The target is a hydrolase from Rhodospirillales, and the binder is a 91-residue minibinder.

Target sequence: MLAMLLIFDCDGVLVDSEMIASRVLAGQLSAAGYPVTARQCRERFTGKWMTDVVNMVRAEGVDVPDDFIEVLKVKDREAFARELKPMPGVLEMVRELRHDRCVASSGPIVKMETTLGVTGLLPYFRPHLFSAAMVRRGKPEPDLFLHAANAMGREPRDCLVIEDSTAGITAARRAGMRVLGFAGASHAREVAGYQGMLMDAGAECVFDDMMRLPDLIKGV

Starting design: MLENMTKEERLEKFLEMYKELVKTYKNAKKFIKDDYKESGKKDKEEFERKLKELREEYEDGIAILYLYYTGEIFIKSNREEVAKKLGLKLD

Here is the predicted structure of the unmutated complex.
Amino acid sequence: MLAMLLIFDCDGVLVDSEMIASRVLAGQLSAAGYPVTARQCRERFTGKWMTDVVNMVRAEGVDVPDDFIEVLKVKDREAFARELKPMPGVLEMVRELRHDRCVASSGPIVKMETTLGVTGLLPYFRPHLFSAAMVRRGKPEPDLFLHAANAMGREPRDCLVIEDSTAGITAARRAGMRVLGFAGASHAREVAGYQGMLMDAGAECVFDDMMRLPDLIKGV
Amino acid sequence: MLENMTKEERLEKFLEMYKELVKTYKNAKKFIKDDYKESGKKDKEEFERKLKELREEYEDGIAILYLYYTGEIFIKSNREEVAKKLGLKLD
């Protein structure tokens, strides 16, 4: 089992970031005249570029200000600096973890390093951070996870992915890797059927308490 | 954790993270440039977009780290002078 490489997603697995980002976006869109909740933002806009989001909202007849994205960036920076936390239990878990590990995220590499830095997680993963910017195709394509495994000198069969999203679970399965679904992020806890959704995408099992990961690895 | 640190200790932590962020930014920029050359320079617009996005993420990262460690907002108009005093490179 110590020969297994653990490949962690970042947002929604290591850092509890999705609620912060979606709350800020929802507040700014609502202020611009597009009433929307943070959950609706996650449902409608996850994975889309912000220029596309603005275009979508304008197509519905909302007069989104020209400086919307600039103002949003400032609000995001302030919210992340003040509120971003490591996922509950993850610092405790990773301090005792003996497996080789890395992080593979759809997010930009610099953002990942920043968020892992302010949450205290970075020393446990540096220098093994991998971003979709390093590959041609992002999740749900297997490219990112295959890149991470290759960089770490491991075969897909010797990798275990920890993911909170159906796109990420699909990517892991397409890479020929085993995958555990994590449903403990604050945004996931608000969604009925979230665990079933991750199982249907191909997760070997789903858990919602990061402190259980070491025992789950033994059973895998 | 920051609560138990002096202003100088907090600034030293920011500088540690800044140096790592600069290294990460430079490596990512090199990767984007190399990928463009290997493609035969087929899509200049996409290449320039990727570089712009990387620069924006880098500037965002610096601003977040600075605000987190020092409690102060990092704005370009006054921060280039401060960065020089602290030995920071903003690019």
């Amino acid at each position: 089992m110590l020969a297994m490489l653990l490949i962690f997603d970042c947002d929604g697995v290591l850092v509890d970031s999705e609620m912060i980002a979606s709350r800020v976006l929802a507040g700014q869109l609502s202020a611009a005249g597009y009433p929307v909740t943070a959950r609706q933002c996650r449902e409608r806009f996850t994975g889309k570029w912000m220029t596309d989001v603005v275009n979508m909202v304008r197509a519905e007849g909302v007069d989104v200000p020209d400086d919307f994205i600039e103002v949003l960036k400032v609000k995001d920076r302030e919210a992340f600096a003040r509120e971003l936390k490591p996922m509950p239990g993850v610092l405790e878990m990773v301090r005792e973890l003996r497996h080789d590990r890395c992080v593979a995220s759809s997010g930009p590499i610099v953002k990942m390093e920043t968020t892992l830095g302010v949450t205290g997680l970075l020393p446990y993963f540096r220098p093994h951070l991998f971003s979709a910017a390093m590959v041609r195709r992002g999740k749900p394509e297997p490219d990112l996870f295959l890149h991470a495994a290759n960089a770490m000198g491991r075969e897909p069969r010797d990798c275990l992915v920890i993911e909170d999203s159906t796109a990420g679970i699909t990517a892991a399965r397409r890479a020929g890797m085993r995958v555990l679904g994590f449903a403990g992020a604050s945004h996931a806890r608000e969604v009925a059927g979230y665990q079933g959704m991750l199982m249907d995408a191909g997760a070997e099992c789903v858990f919602d308490d990061m402190m259980r990961l070491p025992d789950l690895i033994k059973g895998v | 954790m920051l609560e138990n640190m002096t202003k100088e200790e907090r600034l030293e932590k920011f500088l540690e993270m800044y140096k790592e962020l600069v290294k990460t930014y430079k490596n990512a920029k090199k990767f984007i440039k190399d990928d463009y050359k290997e493609s035969g320079k087929k899509d200049k617009e996409e290449f320039e977009r990727k570089l712009k996005e990387l620069r924006e993420e880098y500037e965002d990262g610096i601003a977040i780290l600075y605000l987190y460690y020092t409690g102060e907002i990092f704005i370009k108009s006054n921060r280039e002078e401060v960065a020089k005093k602290l030995g920071l490179k903003l690019d």

The site is largely helical. Target residues V74, F80, A81, I109, V110, V118, L122 and M134 offer nonpolar surface, with charged K73, R77, E78, R82 and E113 among them and W49, P108 and R126 on nearby loops. Every structure and outcome here comes from computation, not from experiment.

## Position 24

Problem: What does T24S do in the binder's first helix?

Solution: It brings a large predicted gain and becomes the working design. Serine keeps threonine's hydrogen bond to target E113 but gives up packing against target I109. Binder E53, E57 and I64 gain contacts, so shedding a methyl group may let the helices settle closer.

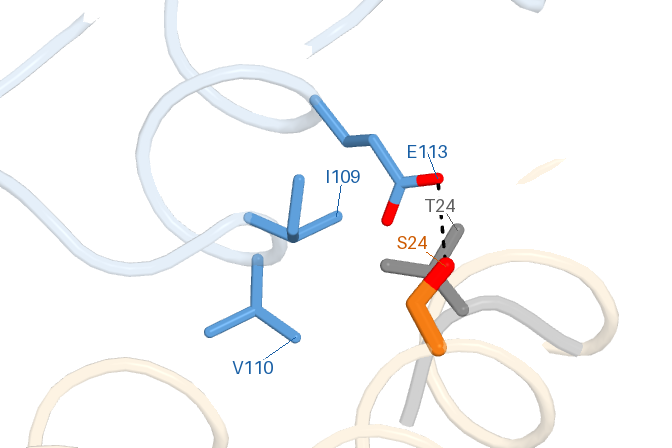
T24S with target I109, V110 and E113, showing the old side chain in gray, the new in orange and the target in blue. Only one of the repeated predictions is pictured each time, with dashes for its possible hydrogen bonds; a bond that most other predictions lack is treated as absent in the text.

## Positions 21 and 68

Problem: How does L21N+Y68L fare?

Solution: The pair is expected to hurt badly. Binder N21 still meets target V110 but loses E113, while L68 lies against target V118 without tyrosine's hydrogen bond to its backbone. Either change could be responsible.

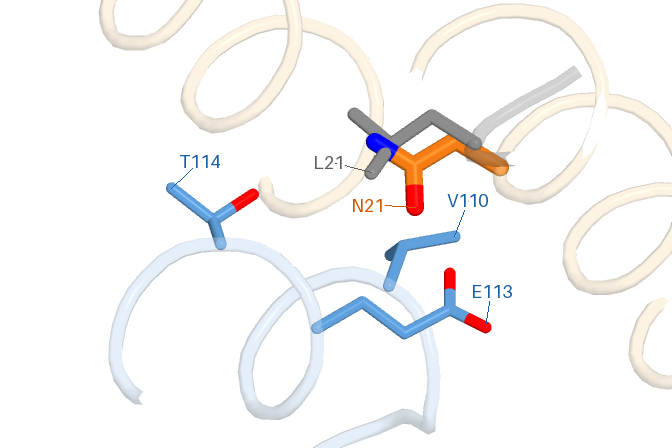
L21N with target V110, E113 and T114.

## Positions 57 and 67

Problem: What follows from E57G+L67E in the second helix?

Solution: This variant is predicted to boost binding, and both replacements enter the working design. Glycine gives up packing against target P108 and K111. Binder E67 retains leucine's contacts with target E78 and A81 and adds a salt bridge to R82, despite the like charge of E78. Binder K50 also gains hydrogen bonds to the target backbone at A133 and V135. Neither replacement can be credited alone.

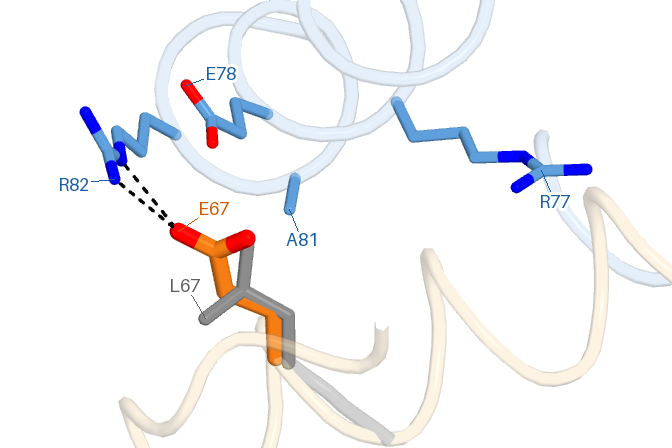
L67E with target R77, E78, A81 and R82.

## Position 54

Problem: What happens with L54A?

Solution: The predicted loss is large, and no reliable binding arrangement emerges. Binder L54 rests against target V110, and alanine is probably too short to fill that nonpolar space.

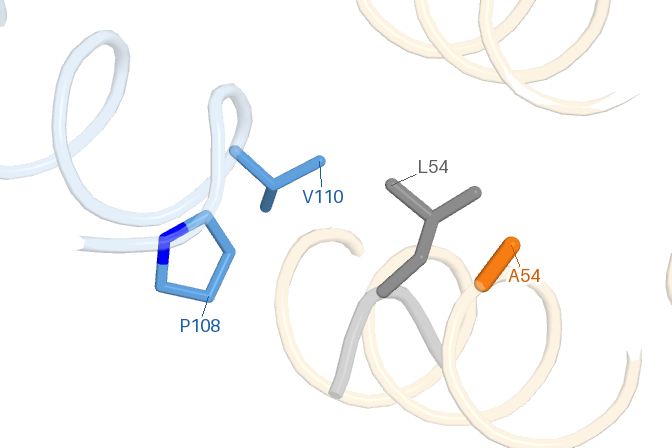
L54A with target P108 and V110.

## Positions 60 and 68

Problem: How does D60G+Y68F compare with the working design?

Solution: It is far inferior by the score, and its placement is uncertain. Glycine cannot make binder D60's salt bridge to target R77, and phenylalanine lacks the hydroxyl that bonds to the backbone of target V118. Their separate costs are unknown.

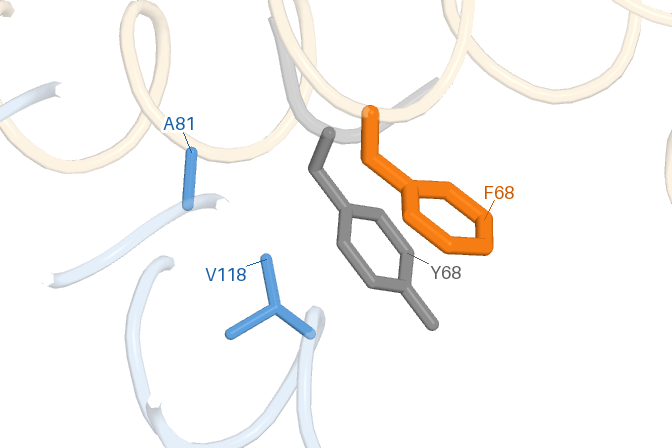
Y68F, laid onto the earlier design's pose, with target A81 and V118.

## Position 21

Problem: What is the effect of L21Y?

Solution: The calculation strongly disfavors it and cannot place the binder with confidence. Binder L21 nestles against target V110, a fit that may depend on leucine's particular size and shape.

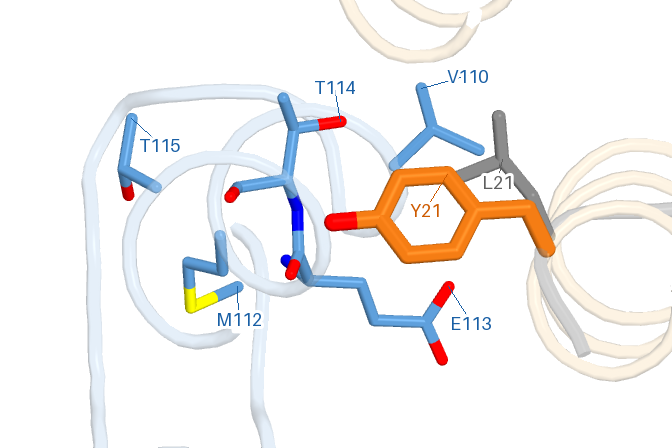
L21Y, laid onto the earlier design's pose, with target V110, M112, E113, T114 and T115.

## Positions 17 and 28

Problem: Where does M17W+A28E lead?

Solution: It is predicted to diminish binding sharply. Binder W17 keeps methionine's contact with target L122 and adds G117. Where alanine only grazed target I109, E28 packs against P108 and I109 and bonds to the latter's backbone. Binder L65 loses target T114, but the contacts do not explain so large a drop.

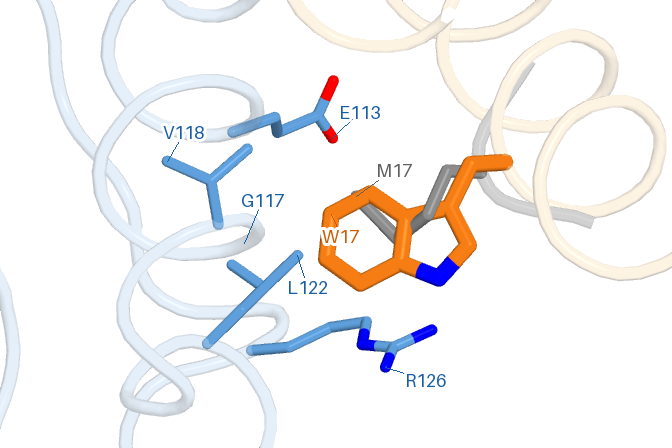
M17W with target E113, G117, V118, L122 and R126.

## Position 25

Problem: How does the design respond to Y25I?

Solution: A large predicted loss follows, with no dependable pose. Binder Y25 only brushes target V110, so direct contact explains little. The ring might instead support the binder's own fold.

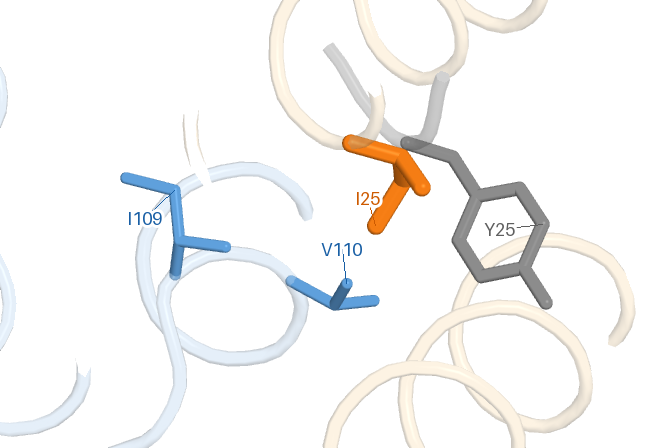
Y25I with target I109 and V110.

## Positions 31 and 65

Problem: What comes of F31I+L65I?

Solution: The variant is inferior by the score. Binder F31 lies against target M134, whereas I31 finds no steady partner. At 65, packing against target T114 fades to glancing contact with T114 and V118. Both replacements remain nonpolar, which suggests that reach and shape matter.

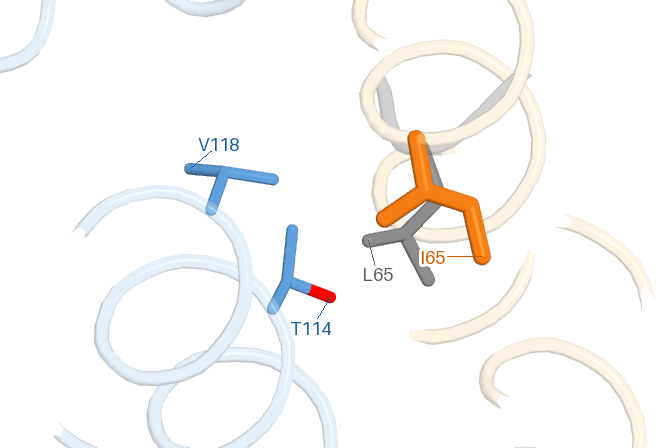
L65I with target T114 and V118.

## Positions 56 and 67

Problem: What does E56R+E67N do?

Solution: It is expected to hurt greatly, and the pose becomes uncertain. Binder E56 and E67 form salt bridges with target K73 and R82. Reversing one charge and neutralizing the other probably spoils that pairing, though the blame cannot be divided.

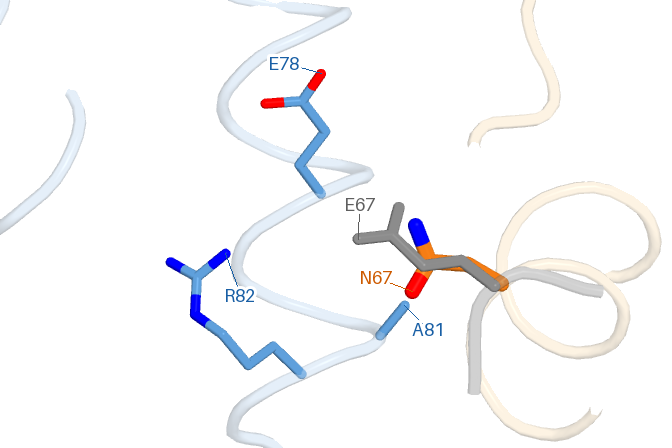
E67N with target E78, A81 and R82.

## Positions 21 and 68

Problem: How does L21F+Y68S perform?

Solution: It is heavily disfavored by the calculation. Binder F21 trades target V110 for E113 and T114, and S68 touches target V118 without the backbone hydrogen bond. The binder shifts, its F31 losing target M134 and its K50 losing the bond to A133. Either replacement might drive that movement.

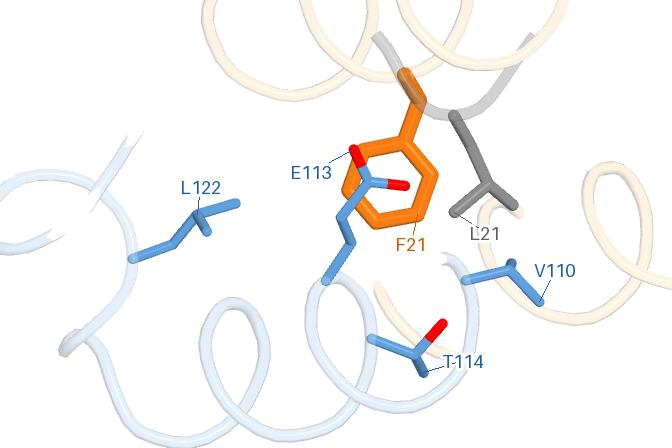
L21F with target V110, E113, T114 and L122.

## Position 53

Problem: What difference does E53L make?

Solution: Predicted binding is essentially unchanged, and the working design keeps E53. Glutamate and leucine both lean on target W49, so this contact seems not to require a charge.

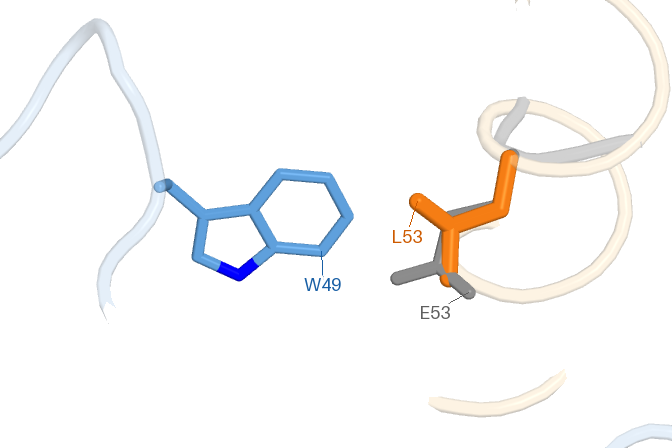
E53L with target W49.

## Positions 64 and 75

Problem: What is the result of I64D+I75D?

Solution: The predicted loss is severe, with no trustworthy placement. Binder I64 sits among target R77, F80, A81 and T114, and I75, on a loop, covers target V74. Burying a carboxylate at either place would likely be costly, because it must shed water.

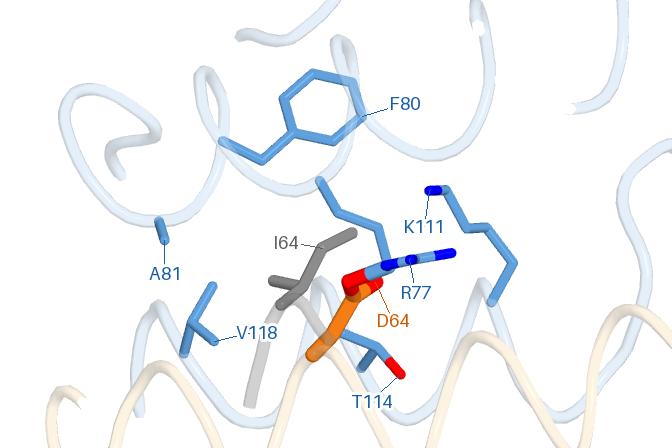
I64D with target R77, F80, A81, K111, T114 and V118.

## Positions 54 and 59

Problem: How does L54Y+E59K turn out?

Solution: It is far inferior by the score and has no convincing pose. Tyrosine may fit poorly where binder L54 meets target V110; alongside the alanine result, this suggests a need for medium size. However, K59 also puts a positive charge where glutamate skims target R77.

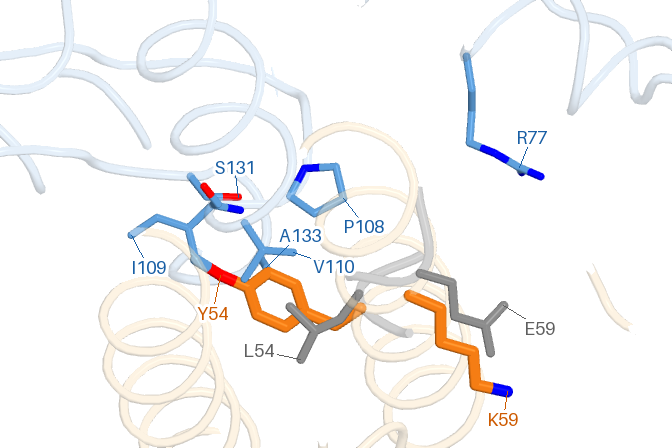
L54Y+E59K with target R77, P108, I109, V110, S131 and A133.

## Positions 64 and 65

Problem: What does I64H+L65I change?

Solution: It is predicted to diminish binding. Binder H64 keeps target F80, A81 and T114 but loses R77, and I65 again only grazes T114 and V118. Binder E67 also loses its salt bridge to target R82. Both variants containing L65I fall behind, though neither isolates it.

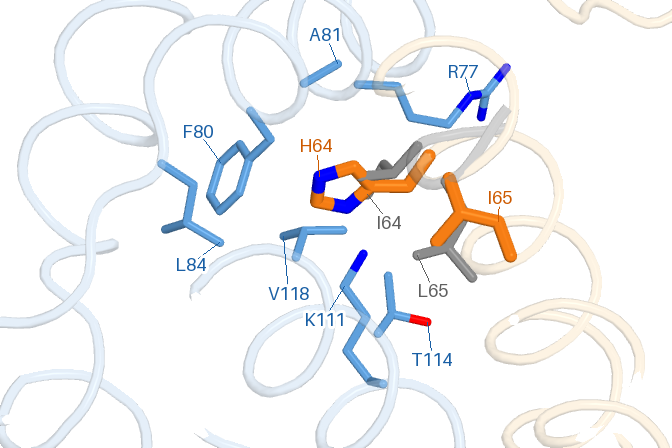
I64H+L65I with target R77, F80, A81, L84, K111, T114 and V118.

## Positions 20 and 74

Problem: What happens with E20I+F74M?

Solution: The pair is expected to help and joins the working design. Binder E20 scarcely reaches target E113 and R126, while I20 packs against both, perhaps benefiting from having no negative charge near E113. Neither residue at binder position 74 steadily touches the target, though an indirect effect is possible. Binder Y68 gains target A81, while salt bridges from binder E56 and K76 to target K73 and E70 disappear.

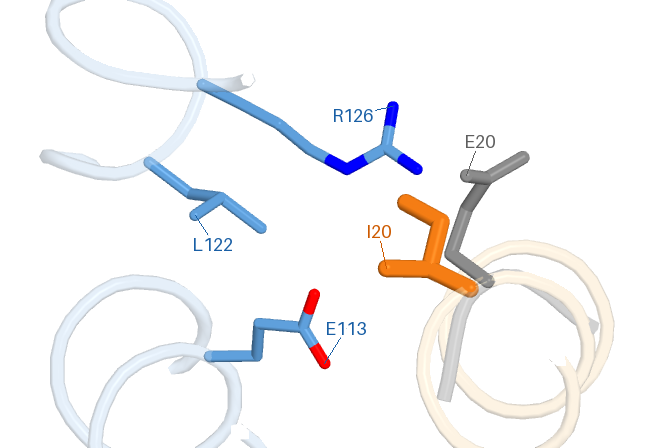
E20I with target E113, L122 and R126.

## Position 61

Problem: What effect does G61P have?

Solution: It is predicted to diminish binding greatly, leaving the pose in doubt. Binder G61 lies in the second helix, just touching target T114. Proline adds bulk and lacks the backbone NH that a helix uses, so crowding or distortion is plausible.

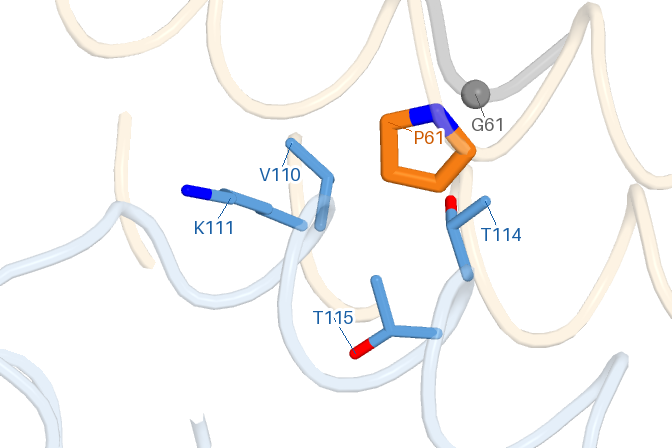
G61P, laid onto the earlier design's pose, with target V110, K111, T114 and T115.

## The design and its target

The best design carries E20I+T24S+E57G+L67E+F74M. It is far superior to the start by the score, with a confidently predicted interface.

Final design: MLENMTKEERLEKFLEMYKILVKSYKNAKKFIKDDYKESGKKDKEEFERKLKELREGYEDGIAILYEYYTGEIMIKSNREEVAKKLGLKLD

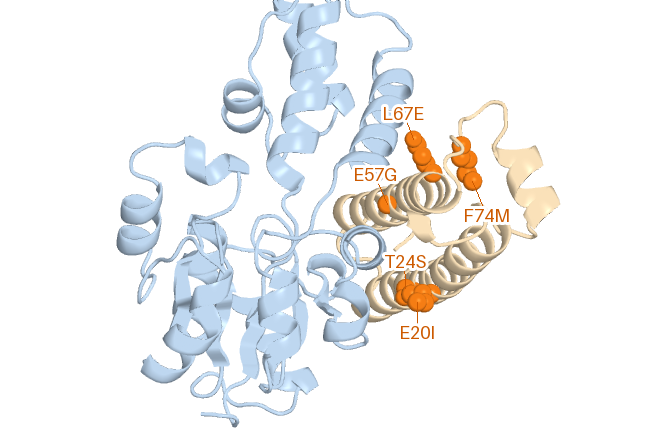
The whole final complex, with the target in pale blue, the binder in pale orange and side chains that differ from the start as orange spheres.

The predictions favor closely fitted nonpolar side chains: binder L21 and L54 on target V110, I64 among target R77, F80, A81 and T114, and L65 on T114. Further out, binder M17, F31 and I75 cover target L122, M134 and V74, and I20 meets target E113 and R126.

The favored polar pattern is a small hydroxyl at binder 24 for target E113, tyrosine at 68 for the V118 backbone, lysine at 50 for the A133 and V135 backbone, and acids at 60 and 67 for target R77 and R82. Much of this evidence comes from paired replacements, so individual contributions remain uncertain.

The calculations argue against departing from leucine at binder 21 or 54, swapping Y25 for isoleucine, placing proline at 61, or putting charge into the nonpolar contacts at 64 and 75. Position 53 tolerates leucine, but added bulk or extra contacts alone do not promise a predicted gain.